# Antibody variants against an Oscillibacter MgtE domain protein

The target was the magnesium transporter MgtE intracellular domain-containing protein from Oscillibacter.

Target sequence: MDDKTRQTINQLNQDPATVQRLLTSQDGRRLVEMMTQANGGAAMQQAAMSAMRGDSARITQMINQLMQSPEGAALVERINQATQK

Starting antibody Fv, numbered sequentially along each chain: VH: EVQLVESGGDLVKPGGSLKLSCAASGFTFSSDWMSWVRQTPDKRLEWVATIYDDGSLKYYPDTVKGRFTISRDNAKNTLYLQMSSLKSEDTAMYYCTRNPDTDPSTGEVYGYWGQGTSVTVSS VL: NIMMTQSPSSLAVSAGEKVTMNCKSSQSENPFEDYFAPHAWYQQKPGQSPKLLIYWYSTRNSGVPDRFTGSGSGTDFTLTISSVQTEDLAVYYCHQDSFKSRWTFGGGTKLEIK

Predicted starting complex, target first:
Amino acid sequence: MDDKTRQTINQLNQDPATVQRLLTSQDGRRLVEMMTQANGGAAMQQAAMSAMRGDSARITQMINQLMQSPEGAALVERINQATQK
Amino acid sequence: EVQLVESGGDLVKPGGSLKLSCAASGFTFSSDWMSWVRQTPDKRLEWVATIYDDGSLKYYPDTVKGRFTISRDNAKNTLYLQMSSLKSEDTAMYYCTRNPDTDPSTGEVYGYWGQGTSVTVSS
Amino acid sequence: NIMMTQSPSSLAVSAGEKVTMNCKSSQSENPFEDYFAPHAWYQQKPGQSPKLLIYWYSTRNSGVPDRFTGSGSGTDFTLTISSVQTEDLAVYYCHQDSFKSRWTFGGGTKLEIK
């Protein structure tokens, strides 16, 4: 995982307003859809709940796995750019 | 300013084919998901197709799957709907839409519908 | 199949009155997906195409007056107009974009001004 993606995850952990805006965007919904298809809805829900409690290890692992595809990597890069203004 | 201008609506016989076009301007067309929605004579709205910004994924309801194809030409800022095996139930005003979206950094909401193009399928 | 029930089908009110209209969608087979299925409200004035009013349950589109408010959670969505104006004469449609990019519309609520 690159430093830019790690910084984005850390920023989002501390910014619930930006998380809400991301989740209502096309890119955010596409990310959640791809992660849910890859991992299943129950696993995604548990990872999201852990992240809300400050444990982003599972979400980070899912993002790393998603970045193995060209489509996932491109999506994560677009999200990084949108959140790191 | 955002503009979506549909064209290609016509009167066709059952079993016929028709291709709709939608010319887009005022936004970065290649970055947005686009959809077609139709409004039937009883004023109900029915989703017809969605295409991703790069054209990599396309979605249809069962009512049109296999008969309609959504496509886009990002170099020409144009969205298409190819319709075949048309039925009387396909009679509607067809709208081109810029899918609703939210900018994550500003919270600004996007979304726009064109003026529509009329398709009538009648013997 | 997601089904969307919108009520009432029509309303007639005097200018300045408050109106409320509701939509209820059927639950998806995966409740997690319902949490991330955004909804919207559209206004269609006579002779015009639909226009986006509210995206997600509460965020107004640019230029939409603050008398229009959206609320809701899960499968229940509400549009409220706090003080109806004569230019609000329209049909209002609720909409849900399911997580799997399937769109469903309510049957509409026709608002008339008496």

All structures and binding effects here were computed, and confirming them would take experiments.

## Light-chain threonine 59 to isoleucine

Light-chain Thr59, in CDR-L2, had no stable contact with the target. Isoleucine left predicted binding about the same and was not kept. It only grazed target Thr24, probably too lightly to matter.

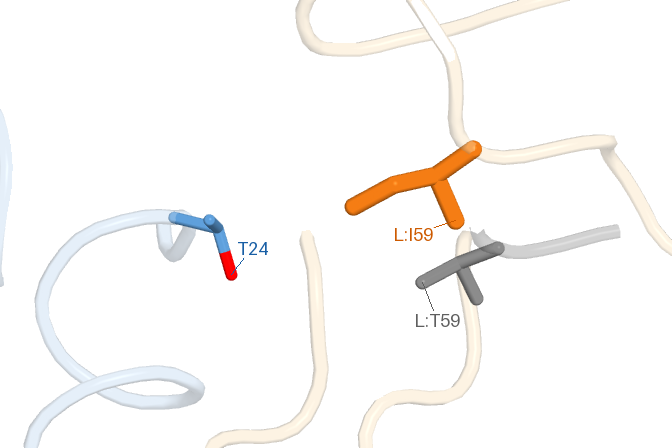
Light-chain threonine 59 (gray) to isoleucine (orange), with target Thr24 (blue). Throughout, dashed lines are the polar contacts of just the one model drawn; some don't hold up in repeat predictions, and the text doesn't count them.

## Heavy-chain leucine 57 to glutamate

Heavy-chain Leu57, in CDR-H2, also lacked a consistent contact. The glutamate variant was predicted to bind more tightly and became the best design so far. Glu57 made no lasting contact either, but heavy-chain Asp54 gained a salt bridge to target Arg30. Extra negative charge near that arginine may have helped.

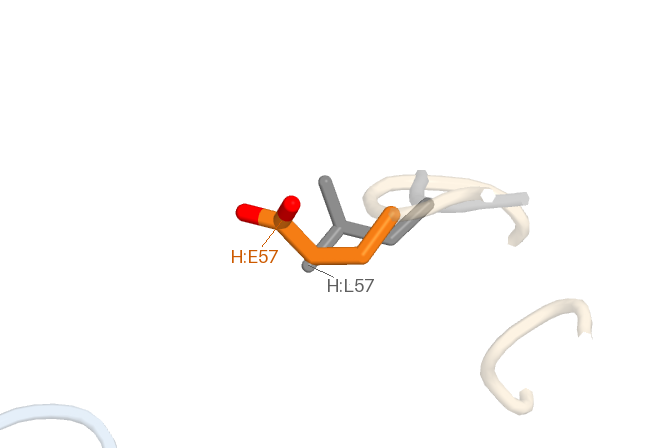
Heavy-chain leucine 57 to glutamate, with no target residue close enough to draw.

## Heavy-chain threonine 102 to tyrosine, light-chain tryptophan 56 to histidine

Heavy-chain Thr102 (CDR-H3) and light-chain Trp56 (CDR-L2) both packed against and hydrogen-bonded to target Thr24, and the tryptophan also touched Arg29. The double mutation scored below the best design so far. Tyrosine bonded to target Arg21 instead of Thr24, while histidine bonded to Gln20 and Thr24 but lost Arg29. Either mutation could have been responsible.

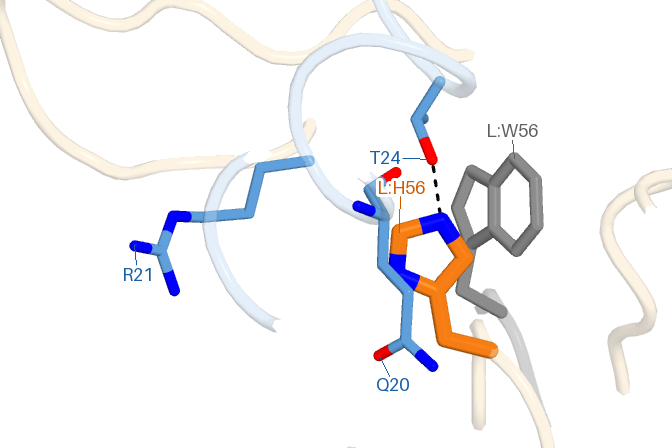
Light-chain tryptophan 56 to histidine near target Gln20, Arg21 and Thr24, with the old binder laid onto the new pose.

## Heavy-chain proline 100 to histidine, glycine 107 to tryptophan

In CDR-H3, Pro100 brushed target Gln26, and Gly107 brushed target Arg21. Replacing both was expected to hurt binding. No reliable pose emerged, so contacts could not explain why, though exchanging proline and glycine for bulky residues might have reshaped the loop.

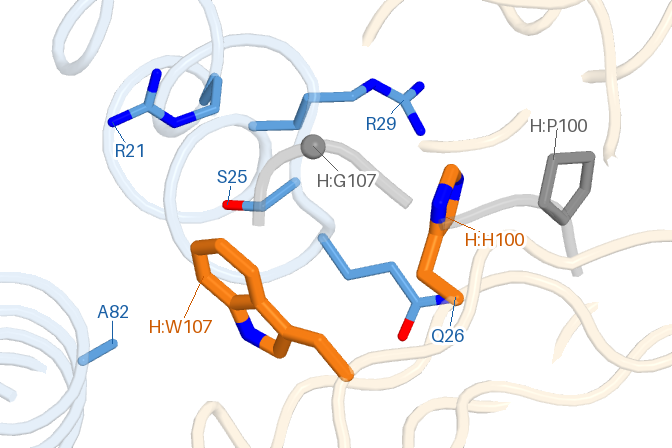
Heavy-chain proline 100 to histidine and glycine 107 to tryptophan, overlaid on the earlier pose near target Arg21, Gln26 and Arg29.

## Heavy-chain threonine 102 to lysine

Heavy-chain Thr102 hydrogen-bonded to both the backbone and side chain of target Thr24. With lysine, the antibody was predicted to bind far more weakly and could not be confidently placed. A long, positive side chain probably could not reproduce those bonds, and target Arg21 may have repelled it.

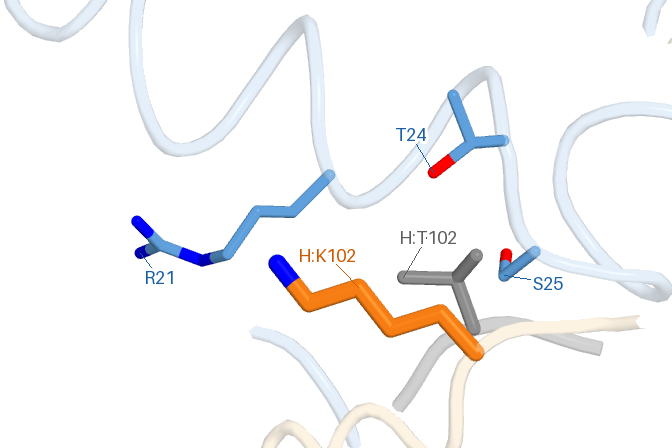
Heavy-chain threonine 102 to lysine, overlaid on the earlier pose beside target Arg21, Thr24 and Ser25.

## Light-chain proline 38 to isoleucine

Light-chain Pro38, in CDR-L1, rested against target Arg29. Isoleucine was predicted to boost binding and was carried forward. It kept Arg29 and also reached target Thr24, suggesting that the larger, branched side chain filled the space better. Nearby light-chain Phe32 shifted from target Val32 to Thr36 and Gly41.

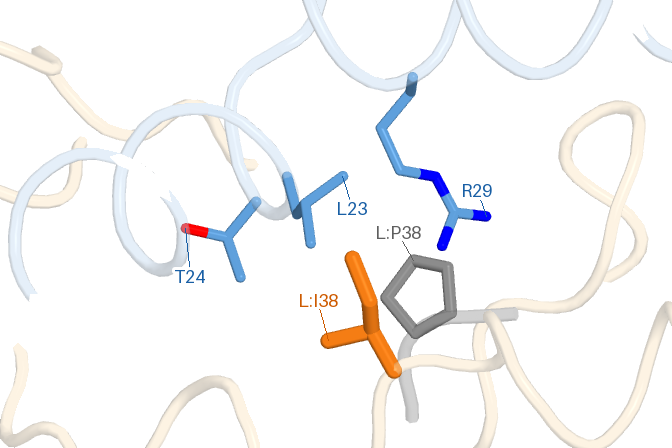
Light-chain proline 38 to isoleucine, with target Leu23, Thr24 and Arg29.

## Heavy-chain tyrosine 52 to proline

Heavy-chain Tyr52, in CDR-H2, lay against target Arg30 and hydrogen-bonded to Glu33. Proline was computed to be highly unfavorable and gave no dependable pose. Losing the aromatic ring and its hydroxyl likely removed both interactions, and proline may also have distorted the backbone.

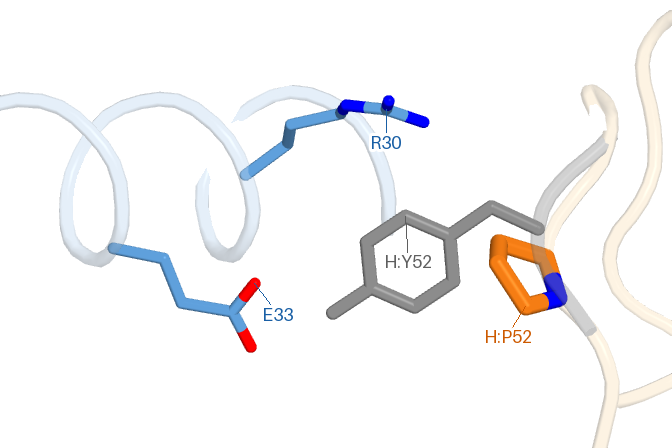
Heavy-chain tyrosine 52 to proline, with target Arg30 and Glu33.

## Heavy-chain aspartate 32 to alanine, light-chain threonine 59 to asparagine

Heavy-chain Asp32, in CDR-H1, skimmed target Gln26, while light-chain Thr59 now skimmed target Gln20. This variant scored above the best design so far, and both mutations were kept.

Both new residues remained peripheral, but the salt bridges to target Arg30 from heavy-chain Asp53 and Asp54 gave way to one from Glu57. Heavy-chain Ser31 gained a backbone hydrogen bond to target Gln26, and light-chain Phe36 reached target Ala48. The benefit may have been indirect, and neither mutation could be credited alone.

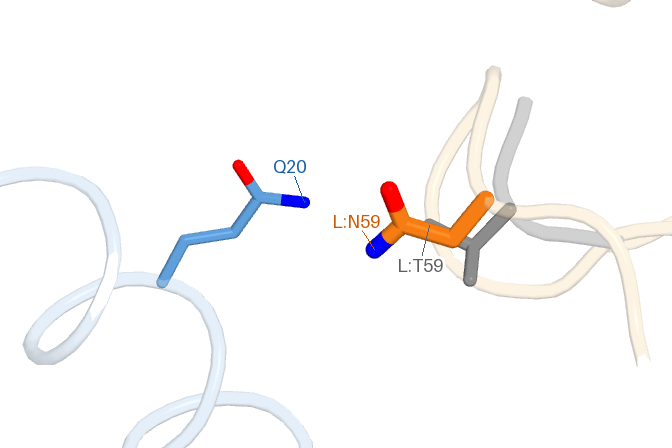
Light-chain threonine 59 to asparagine, with target Gln20.

## Heavy-chain tryptophan 33 to tyrosine

Heavy-chain Trp33, in CDR-H1, spanned target Gln26, Arg29 and Arg30, with its backbone bonded to Gln26. Tyrosine was predicted to diminish binding. It held Gln26 but lost both arginines, apparently because one ring covered less surface than two.

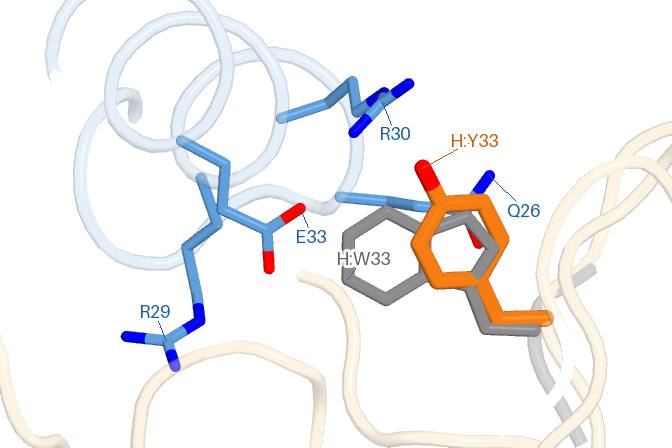
Heavy-chain tryptophan 33 to tyrosine, with target Gln26, Arg29, Arg30 and Glu33.

## Heavy-chain tryptophan 33 to histidine, light-chain alanine 37 to glutamine

This variant replaced the same tryptophan along with Ala37 in CDR-L1, which grazed target Arg29. It was predicted to bind more weakly. Glutamine still only grazed Arg29, while histidine added a hydrogen bond to target Gln26 but packed against neither arginine. That echoed the tyrosine result, although glutamine may have contributed.

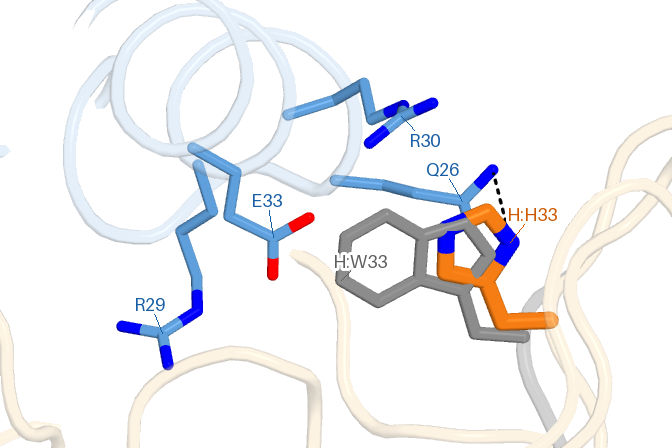
Heavy-chain tryptophan 33 to histidine, with target Gln26, Arg29, Arg30 and Glu33.

## Heavy-chain threonine 102 to leucine

Heavy-chain Thr102 now touched target Arg21 and Thr24 and remained hydrogen-bonded to the latter. Leucine was computed to be unfavorable. It preserved the packing but lost the bonds. Together with the tyrosine and lysine variants, this suggested a need for a compact side chain with a hydroxyl near the backbone.

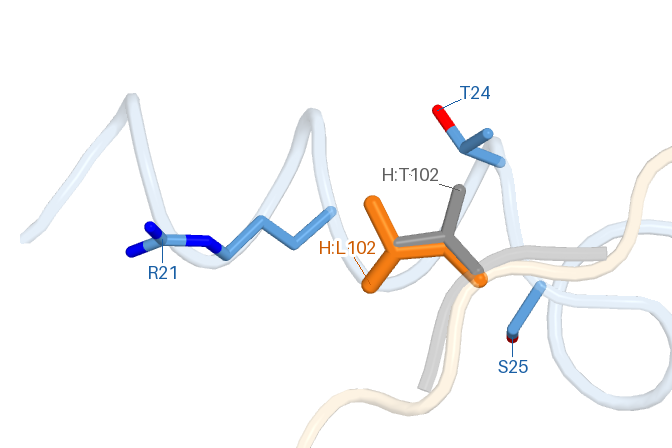
Heavy-chain threonine 102 to leucine, with target Arg21, Thr24 and Ser25.

## Light-chain phenylalanine 32 to aspartate, phenylalanine 99 to histidine

Phe32 in CDR-L1 sat against target Thr36 and Gly41, and Phe99 in CDR-L3 covered target Val32, Glu33 and Thr36. Mutating both was expected to hurt binding. The polar replacements made only glancing contacts, suggesting that this helical surface preferred hydrophobic partners, though their separate effects were unknown.

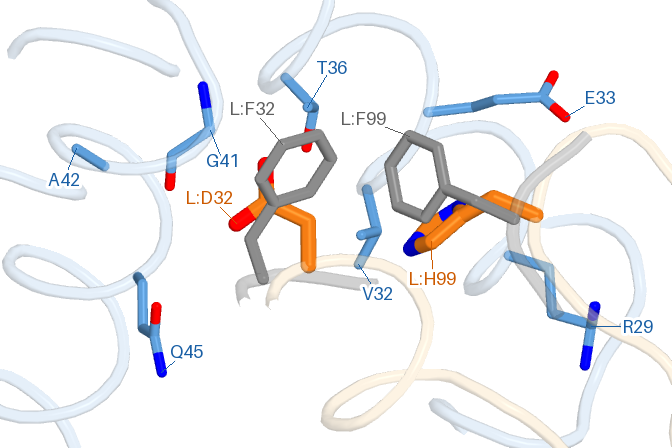
Light-chain phenylalanine 32 to aspartate and phenylalanine 99 to histidine, near target Val32, Glu33, Thr36 and Gly41.

## Light-chain phenylalanine 32 to isoleucine

Besides touching target Thr36 and Gly41, light-chain Phe32 bonded through its backbone to target Gln45. Isoleucine scored about level with the best design so far and was not adopted. It packed against all three and Met44, although that bond and some packing elsewhere disappeared. Hydrophobic bulk seemed sufficient without a ring.

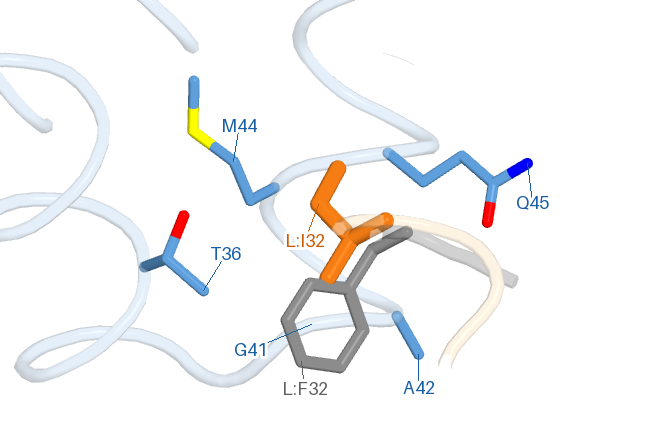
Light-chain phenylalanine 32 to isoleucine, with target Thr36, Gly41, Met44 and Gln45.

## Heavy-chain proline 104 to leucine

Heavy-chain Pro104, in CDR-H3, contacted target Leu22, Ser25 and Ala82. Leucine made little difference to predicted binding, so proline stayed. The new side chain traded target Ser25 for Arg21, Ile79 and Thr83, but heavy-chain Thr102 lost a bond to target Thr24, perhaps offsetting the added packing.

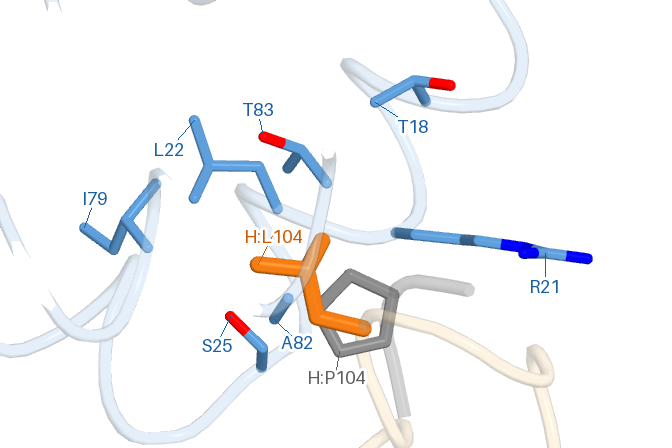
Heavy-chain proline 104 to leucine, with target Arg21, Leu22, Ile79, Ala82 and Thr83.

## Light-chain tyrosine 35 to phenylalanine

Light-chain Tyr35, in CDR-L1, leaned on target Gln45 and Met49. The phenylalanine variant was predicted to bind about as tightly and was not kept. It retained both contacts and added target Met52, so the hydroxyl appeared dispensable.

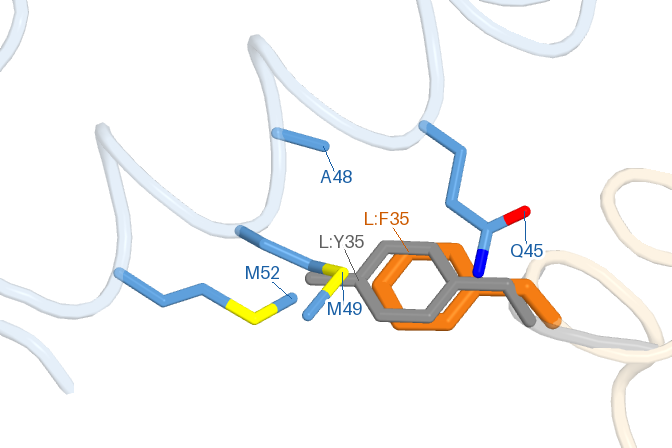
Light-chain tyrosine 35 to phenylalanine, with target Gln45, Ala48, Met49 and Met52.

## The resulting design

The best design overall combined heavy-chain aspartate 32 to alanine and leucine 57 to glutamate with light-chain proline 38 to isoleucine and threonine 59 to asparagine. It was predicted to bind far more tightly than the start, with a confidently modelled interface.

Final sequence: VH: EVQLVESGGDLVKPGGSLKLSCAASGFTFSSAWMSWVRQTPDKRLEWVATIYDDGSEKYYPDTVKGRFTISRDNAKNTLYLQMSSLKSEDTAMYYCTRNPDTDPSTGEVYGYWGQGTSVTVSS VL: NIMMTQSPSSLAVSAGEKVTMNCKSSQSENPFEDYFAIHAWYQQKPGQSPKLLIYWYSNRNSGVPDRFTGSGSGTDFTLTISSVQTEDLAVYYCHQDSFKSRWTFGGGTKLEIK

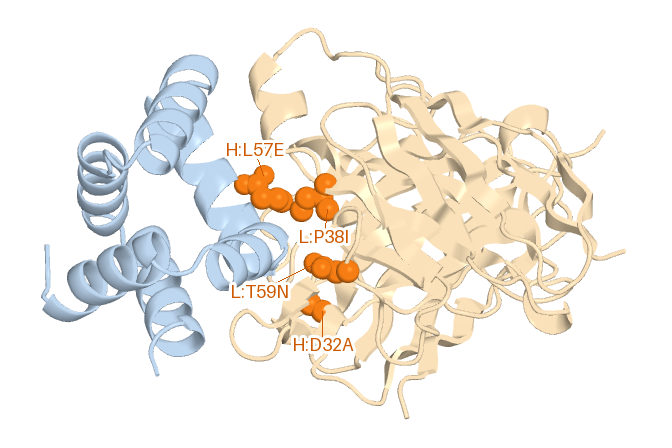
The final complex, with the target pale blue, the antibody pale orange and the mutated side chains as orange spheres.

## What this target wants from a binder

On the heavy chain, the predictions favored a small hydrogen-bonding Thr102 against target Thr24, a broad Trp33 across target Gln26, Arg29 and Arg30, and an aromatic Tyr52 beside target Arg30 and Glu33. Acidic residues complemented the target's arginines: heavy-chain Glu57 paired with Arg30, and light-chain Asp97, never varied, with Arg29.

On the light chain, they favored hydrophobic packing: isoleucine at 38, phenylalanine or isoleucine at 32, tyrosine or phenylalanine at 35, and probably phenylalanine at 99.

They argued against replacing heavy-chain Trp33 or Thr102, putting proline at heavy-chain 52, enlarging heavy-chain 100 and 107 together, or making light-chain 32 and 99 both polar. Extra contacts alone did not guarantee tighter predicted binding.